User: The target is the tRNA threonylcarbamoyladenosine biosynthesis protein TsaE from an unclassified member of candidate division Zixibacteria.

Target sequence: MNRISHSEKDTFDFGHDFASRLSANDFIGLYGELGAGKTAFTRGLCRGLGCLVEAHSPTYNIVNIYPGRIEVVHIDLYRIENDLDEIGWTDLIDSGRVVIVEWAEKAKKELPNKRFDVFFAVIDENQRQIRIEQINDFGN

Starting minibinder sequence: MSKKYELKVKKFKINGDRWASVEVWEIDLKTGKRHVVIAYITPEEDMDEYVKEFEEYIEEVEQ

This is the structural model for those sequences.
């Protein structure tokens, strides 16, 4: 799935539409530079999952859990280097909630084999390319 | 009547920096089972803002 977004609202709407494909325990990794639209997409996703509170990206929080029709764990790894155990990563990603991880590349080998990866690229000041891949790795 | 909500605050360090987990727990009064419905892991200096916000949330859901 590949889309060009022309605004923050367009990115939000894409996240909202994508939420219809998600179920409890699904894991979504978000990849892209600061300002590429990860937070707007997440807000749309959370709205589509029926979150009872508005999903914010407080730049300073690491973990937010949101109540709703489908509960959400929102993790931002921007400030994390090697500290996944200290935030309770294992329990967070295996909690029966939809898990959304910003800066997911920092989790490296800790990413679940079954997940969605969402890549954000800045095209210009108003346009973003958003690409969603479904990952089903089979370990050998 | 069947649900109770509790606020919990936990403090901890990551790489020498002070953090807080501000949590709202939902408790099923019939079974005693409990789970987290809202939680923010935030810099300790910001925790009071979320304590206030979550106290307001609990008041709303228990009405």
């Amino acid at each position: 799935m590949n889309r060009i977004s022309h605004s923050e609202k367009d990115t939000f709407d894409f996240g909202h539409d994508f939420a219809s494909r998600l179920s409890a325990n699904d894991f979504i990794g978000l990849y892209g530079e600061l300002g590429a639209g990860k937070t707007a997409f997440t807000r749309g996703l959370c709205r589509g999952l029926g979150c009872l509170v508005e999903a914010h990206s407080p730049t300073y929080n690491i973990v937010n859990i949101y109540p709703g029709r489908i509960e959400v764990v929102h993790i931002d790894l921007y400030r994390i280097e090697n500290d996944l155990d200290e935030i309770g990563w294992t329990d967070l990603i295996d909690s029966g909630r939809v898990v959304i991880v910003e800066w997911a590349e920092k989790a490296k080998k800790e990413l679940p084999n079954k997940r969605f990866d969402v890549f954000f690229a800045v095209i210009d000041e108003n346009q973003r390319q958003i690409r969603i891949e479904q990952i089903n790795d089979f370990g050998n | 009547m069947s649900k109770k909500y509790e606020l919990k605050v936990k403090k901890f360090k990551i790489n020498g920096d002070r953090w807080a987990s501000v949590e709202v727990w939902e408790i099923d009064l019939k079974t005693g089972k409990r789970h987290v419905v809202i939680a923010y892991i935030t810099p300790e200096e910001d925790m009071d803002e979320y304590v206030k916000e979550f106290e307001e949330y609990i008041e709303e859901v228990e009405q």

Reply: All structures and binding outcomes here are computed predictions, with no experiments behind them.

User: What does the first trial, I38→L in the binder's third strand, do?

Reply: Predicted affinity rises sharply. The starting design has no reliable placement on the target, whereas this variant docks with L38 against target P67. Leucine branches farther from the backbone than isoleucine does, which may fit the proline ring better. This variant becomes the parent sequence.

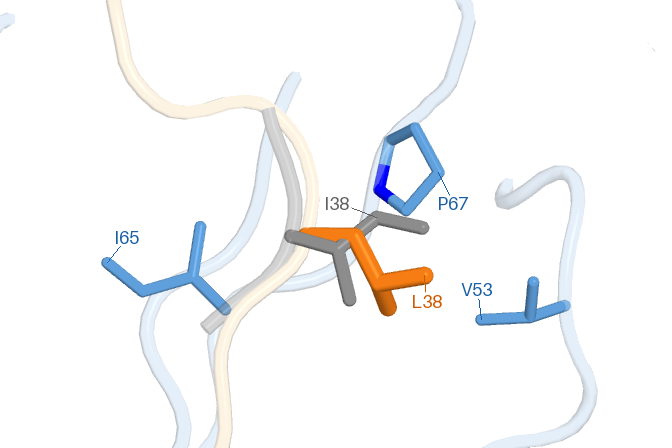
I38→L near target V53, I65 and P67, with the old side chain in gray, the new one in orange and target residues in blue. In every panel, a dashed line is a polar contact in that particular model; the text counts only contacts that most of the models share.

User: What about A39→W, next along the strand?

Reply: It underperforms badly in silico and is dropped. Binder A39 makes a backbone-to-backbone hydrogen bond with target I65 and rests against that residue. With tryptophan, no convincing complex forms, perhaps because the rigid indole cannot fit where the two strands pair.

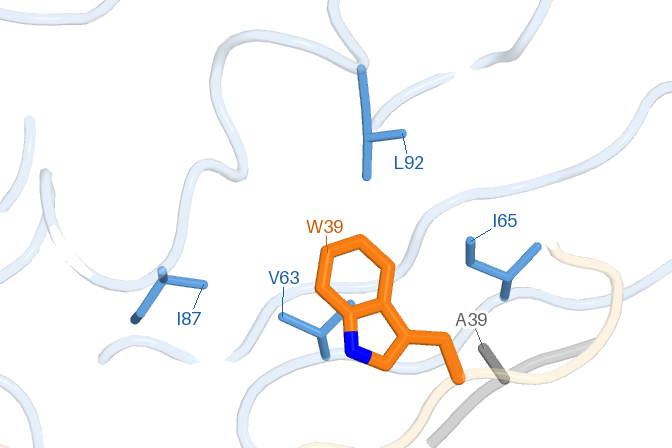
A39→W with target V63, I65, I87 and L92.

User: How does D46→F fare in the binder's helix?

Reply: The modelled interaction gets stronger. Aspartate only grazes target Y60, while phenylalanine packs against it. An aromatic ring is plausibly a better partner for that tyrosine than a short, charged side chain. F46 joins the parent sequence.

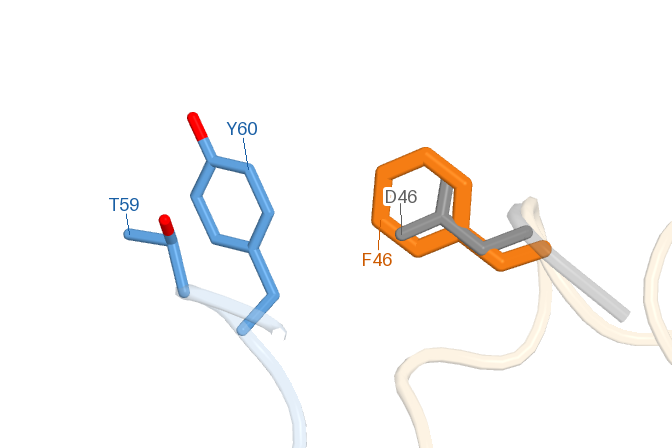
D46→F beside target T59 and Y60.

User: And I14→K, in the first strand?

Reply: This is a poorer predicted binder, so I14 stays. Both side chains lie against target E86, and lysine adds a salt bridge to it. That charge pair may not repay the cost of stripping water from the charges and giving up a branched hydrophobic group.

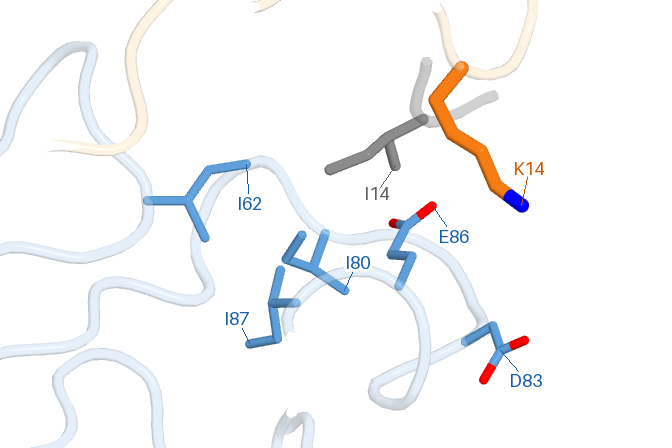
I14→K among target I62, I80, E86 and I87.

User: What happens with Y40→W in the third strand?

Reply: Predicted affinity falls, and the parent sequence keeps Y40. Tyrosine leans on target N64. Tryptophan retains that contact, adds a hydrogen bond to N64 and reaches target S57, P58 and N61. The contacts do not explain the loss, but they show that touching more of the target need not help.

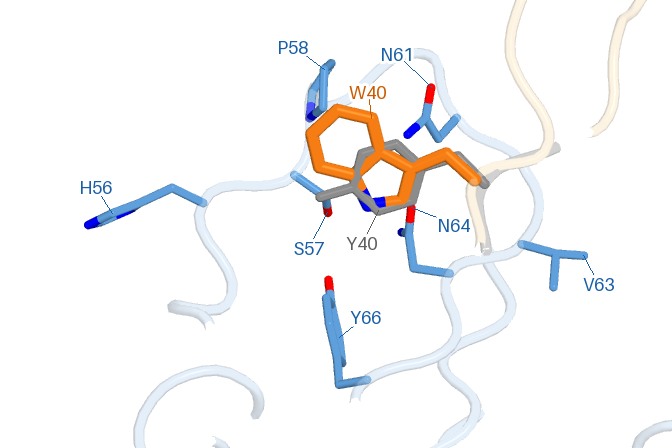
Y40→W with target S57, P58, N61 and N64.

User: Back in the helix, what does F46→Y do?

Reply: Predicted affinity is essentially unchanged. Either ring sits against target Y60, so the hydroxyl seems to add little. Binder V36 also gains contact with target I65, without a net benefit. F46 is retained.

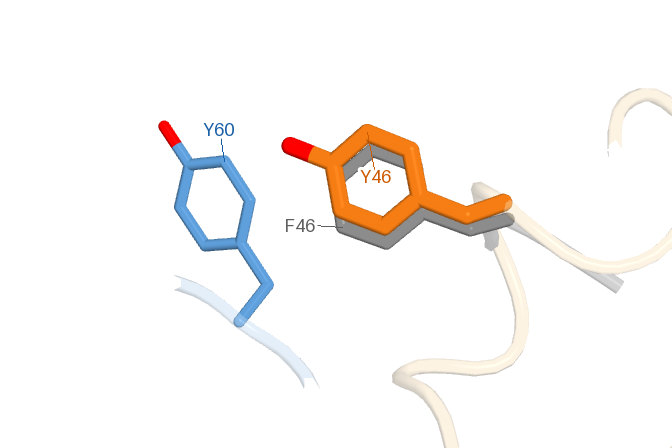
F46→Y next to target Y60.

User: How about A39→M in the third strand?

Reply: It performs on a par with the parent sequence in silico, and A39 stays. Methionine preserves the backbone hydrogen bond and packing with target I65 and also reaches target V63. Its flexible chain may find room where tryptophan cannot, though the extra contact brings no clear advantage.

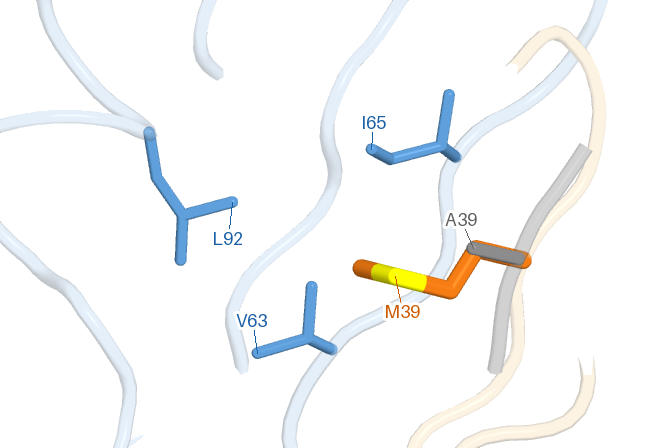
A39→M with target V63, I65 and L92.

User: What comes of A39→S + Y50→H, in strand and helix respectively?

Reply: The pair is predicted to destabilize the complex severely and is discarded. In the parent sequence, A39 pairs with target I65 and Y50 brushes target N61, but the variant has no dependable binding mode. A polar serine beside the target's isoleucine could be unfavorable, although this trial cannot separate the two mutations.

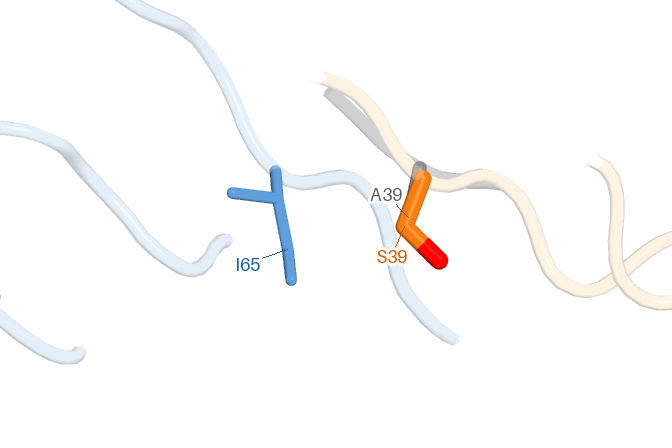
A39→S beside target I65.

User: And T42→N, farther along the third strand?

Reply: The modelled interaction gets weaker, so T42 remains. Threonine hydrogen-bonds to target N61, whereas asparagine merely rests against it. Both are polar, but the longer amide probably lacks the geometry for that bond.

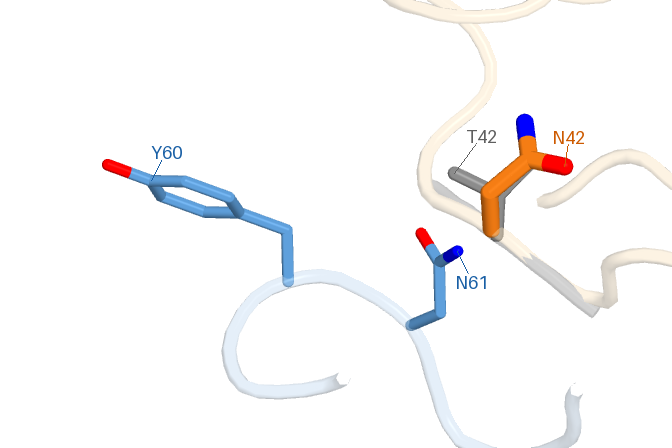
T42→N with target Y60 and N61.

User: What does the neighboring mutation P43→L do?

Reply: Predicted affinity falls steeply. Binder P43 nestles against target Y60, and with leucine the binder has no trustworthy position on the target. Proline's compact ring may both fit the tyrosine and hold the local backbone in shape. The parent sequence keeps it.

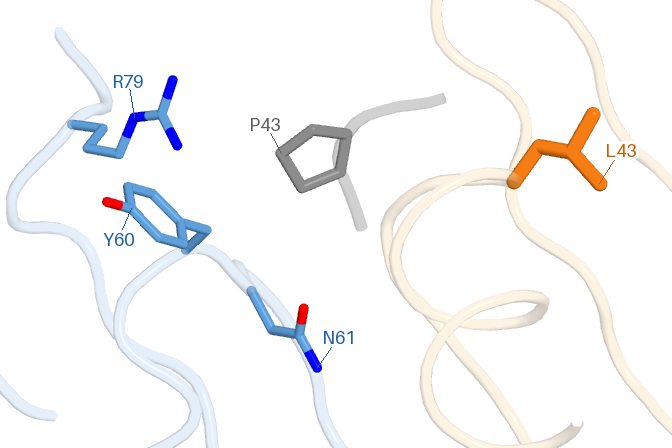
P43→L overlaid on the parent's pose, with target Y60, N61 and R79.

User: What about K13→P in the first strand?

Reply: The modelled interaction is about as strong as before. Lysine only skims target E86, and proline makes no consistent contact with the target. This side chain appears to contribute little to the interface, and the mutation is not carried forward.

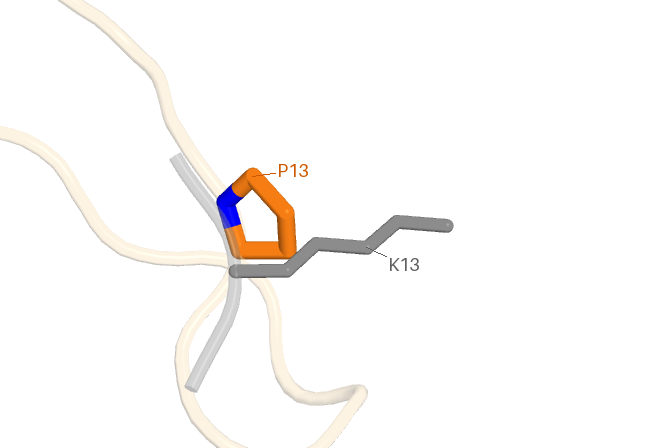
K13→P on the binder, with no target residue near enough to draw.

User: How does V37→M fare in the third strand?

Reply: It underperforms in silico, leaving V37 in place. Valine lightly touches target I65, Y66, P67 and E71, while methionine settles on P67 alone. A short, β-branched residue may support the strand and suit this spot better than a longer one.

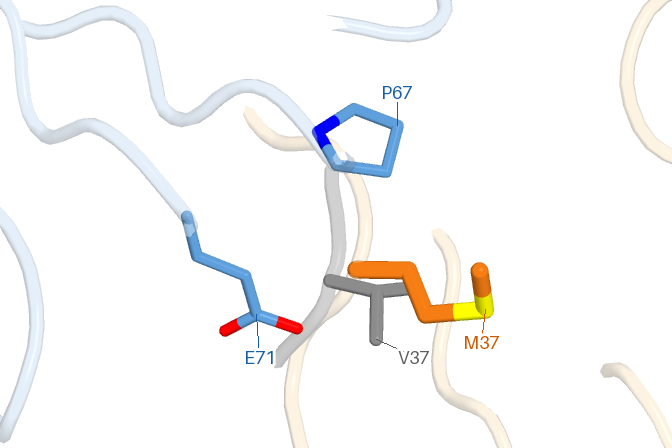
V37→M near target P67 and E71.

User: And I41→M in the same strand?

Reply: It is a much poorer predicted binder and is set aside. Binder I41 forms backbone hydrogen bonds with target I62 and V63 and packs against V63, while the methionine variant fails to dock convincingly. Methionine has the same backbone groups, so isoleucine's shape and preference for strands are likely what keep that pairing in place.

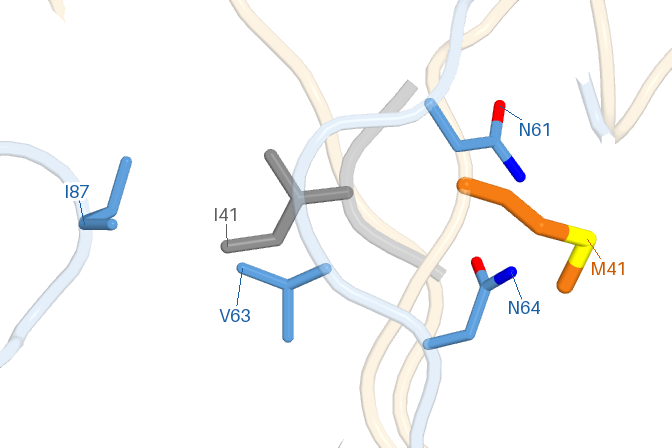
I41→M overlaid on the parent's pose, with target N61, V63, N64 and I87.

User: What happens with A39→G?

Reply: It outperforms the parent sequence in silico and is carried forward. Glycine gives up alanine's packing on target I65 but keeps the backbone hydrogen bond, and binder V36 now lies against I65. Removing the methyl group may let the strands settle together differently. That is tentative, since the V36 contact also appears with F46→Y to no advantage, and the tolerance of methionine shows that size alone does not govern position 39.

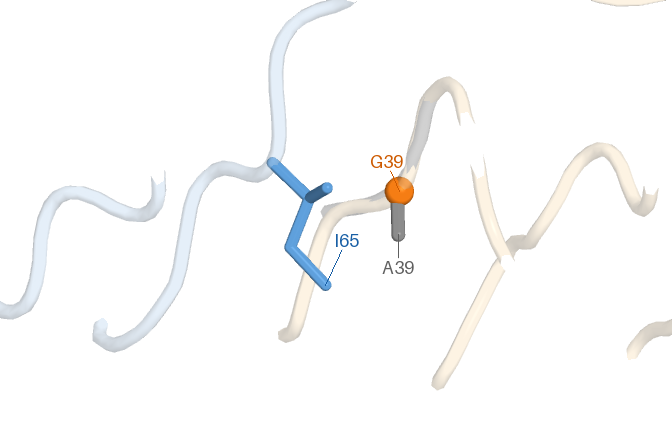
A39→G beside target I65.

User: What about D17→E + Y50→H, in the second strand and the helix?

Reply: Together they are predicted to stabilize the complex, and both enter the parent sequence. Binder D17 has no lasting target contact, whereas the longer glutamate forms a salt bridge with target R79. Binder Y50 by now hydrogen-bonds to target Y60; histidine does so too and adds packing against target P58, as does binder Y40.

Neither mutation can be credited alone. Histidine's acceptance here casts suspicion on serine in A39→S + Y50→H, though the surrounding sequences differ.

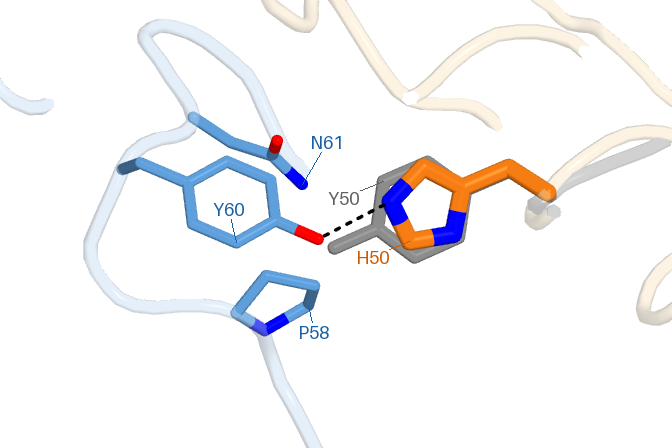
Y50→H with target P58, Y60 and N61.

User: What does F12→M do in the first strand?

Reply: Predicted affinity rises, and M12 is adopted. Both residues make only glancing contact with target E86, so the visible gains lie nearby: binder I14 now packs against target I62, and binder N15 gains a backbone hydrogen bond with target E86. The more flexible methionine may help indirectly, by letting this stretch sit closer to the target.

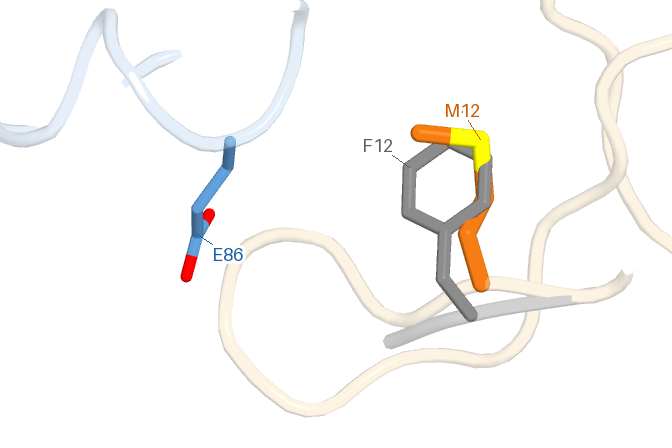
F12→M near target E86.

User: And V37→F in the third strand?

Reply: The modelled interaction gets much weaker, so V37 stays. Like methionine, phenylalanine trades valine's light contacts with target I65, Y66, P67 and E71 for packing on P67 alone. The larger penalty suggests that a rigid ring is even harder to accommodate here than a flexible chain.

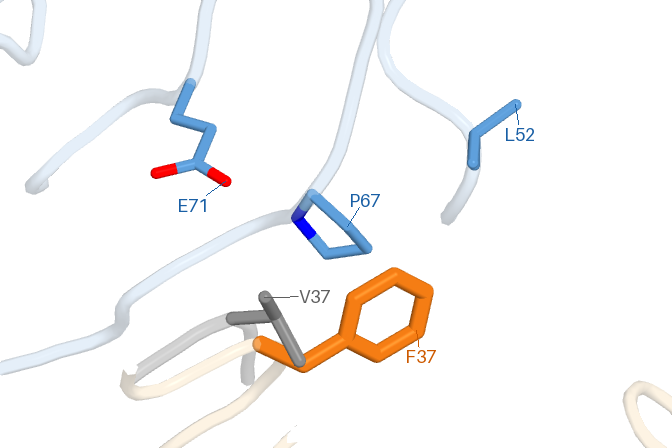
V37→F with target L52, P67 and E71.

User: Which design comes out best overall?

Reply: It carries F12→M + D17→E + I38→L + A39→G + D46→F + Y50→H. It is a far better predicted binder than the starting design, and its interface is modelled with confidence.

Final sequence: MSKKYELKVKKMKINGERWASVEVWEIDLKTGKRHVVLGYITPEEFMDEHVKEFEEYIEEVEQ

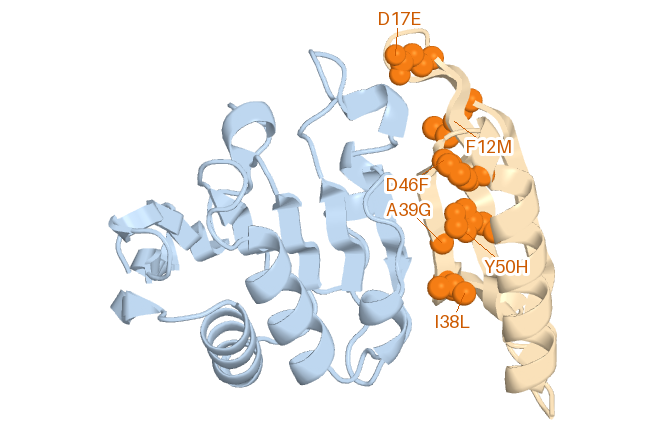
The whole final complex, with the target in pale blue, the binder in pale orange and side chains that differ from the start as orange spheres.

User: So what does this target want from a binder?

Reply: The predictions favor a strand that pairs with the target's own, through backbone hydrogen bonds from binder G39 to target I65 and from binder I41 to target I62 and V63. Along that binder strand, they prefer compact valine at 37, leucine at 38 against target P67, glycine at 39, tyrosine at 40 against target P58, N61 and N64, and β-branched isoleucine at 41 against target V63 and I87.

The target loop around Y60 provides another anchor. Binder T42 hydrogen-bonds to its N61, while binder P43 and an aromatic ring at 46 pack against its Y60. Binder H50 contacts its P58 and Y60, but is favored only as tested, together with E17, whose salt bridge is not among the final design's main contacts.

Around these anchors, hydrophobic binder I14 meets target I62 and I87, with M12 perhaps helping indirectly. Binder N15, W19, H35, V36 and Y57 also touch the target, but no trial tests them.

The predictions argue against larger side chains at binder position 37, tryptophan at 39 or 40, methionine at 41, asparagine at 42, leucine at 43, lysine at 14 and possibly serine at 39. They favor preserving the strand pairing and the fit around target Y60 over simply adding contacts.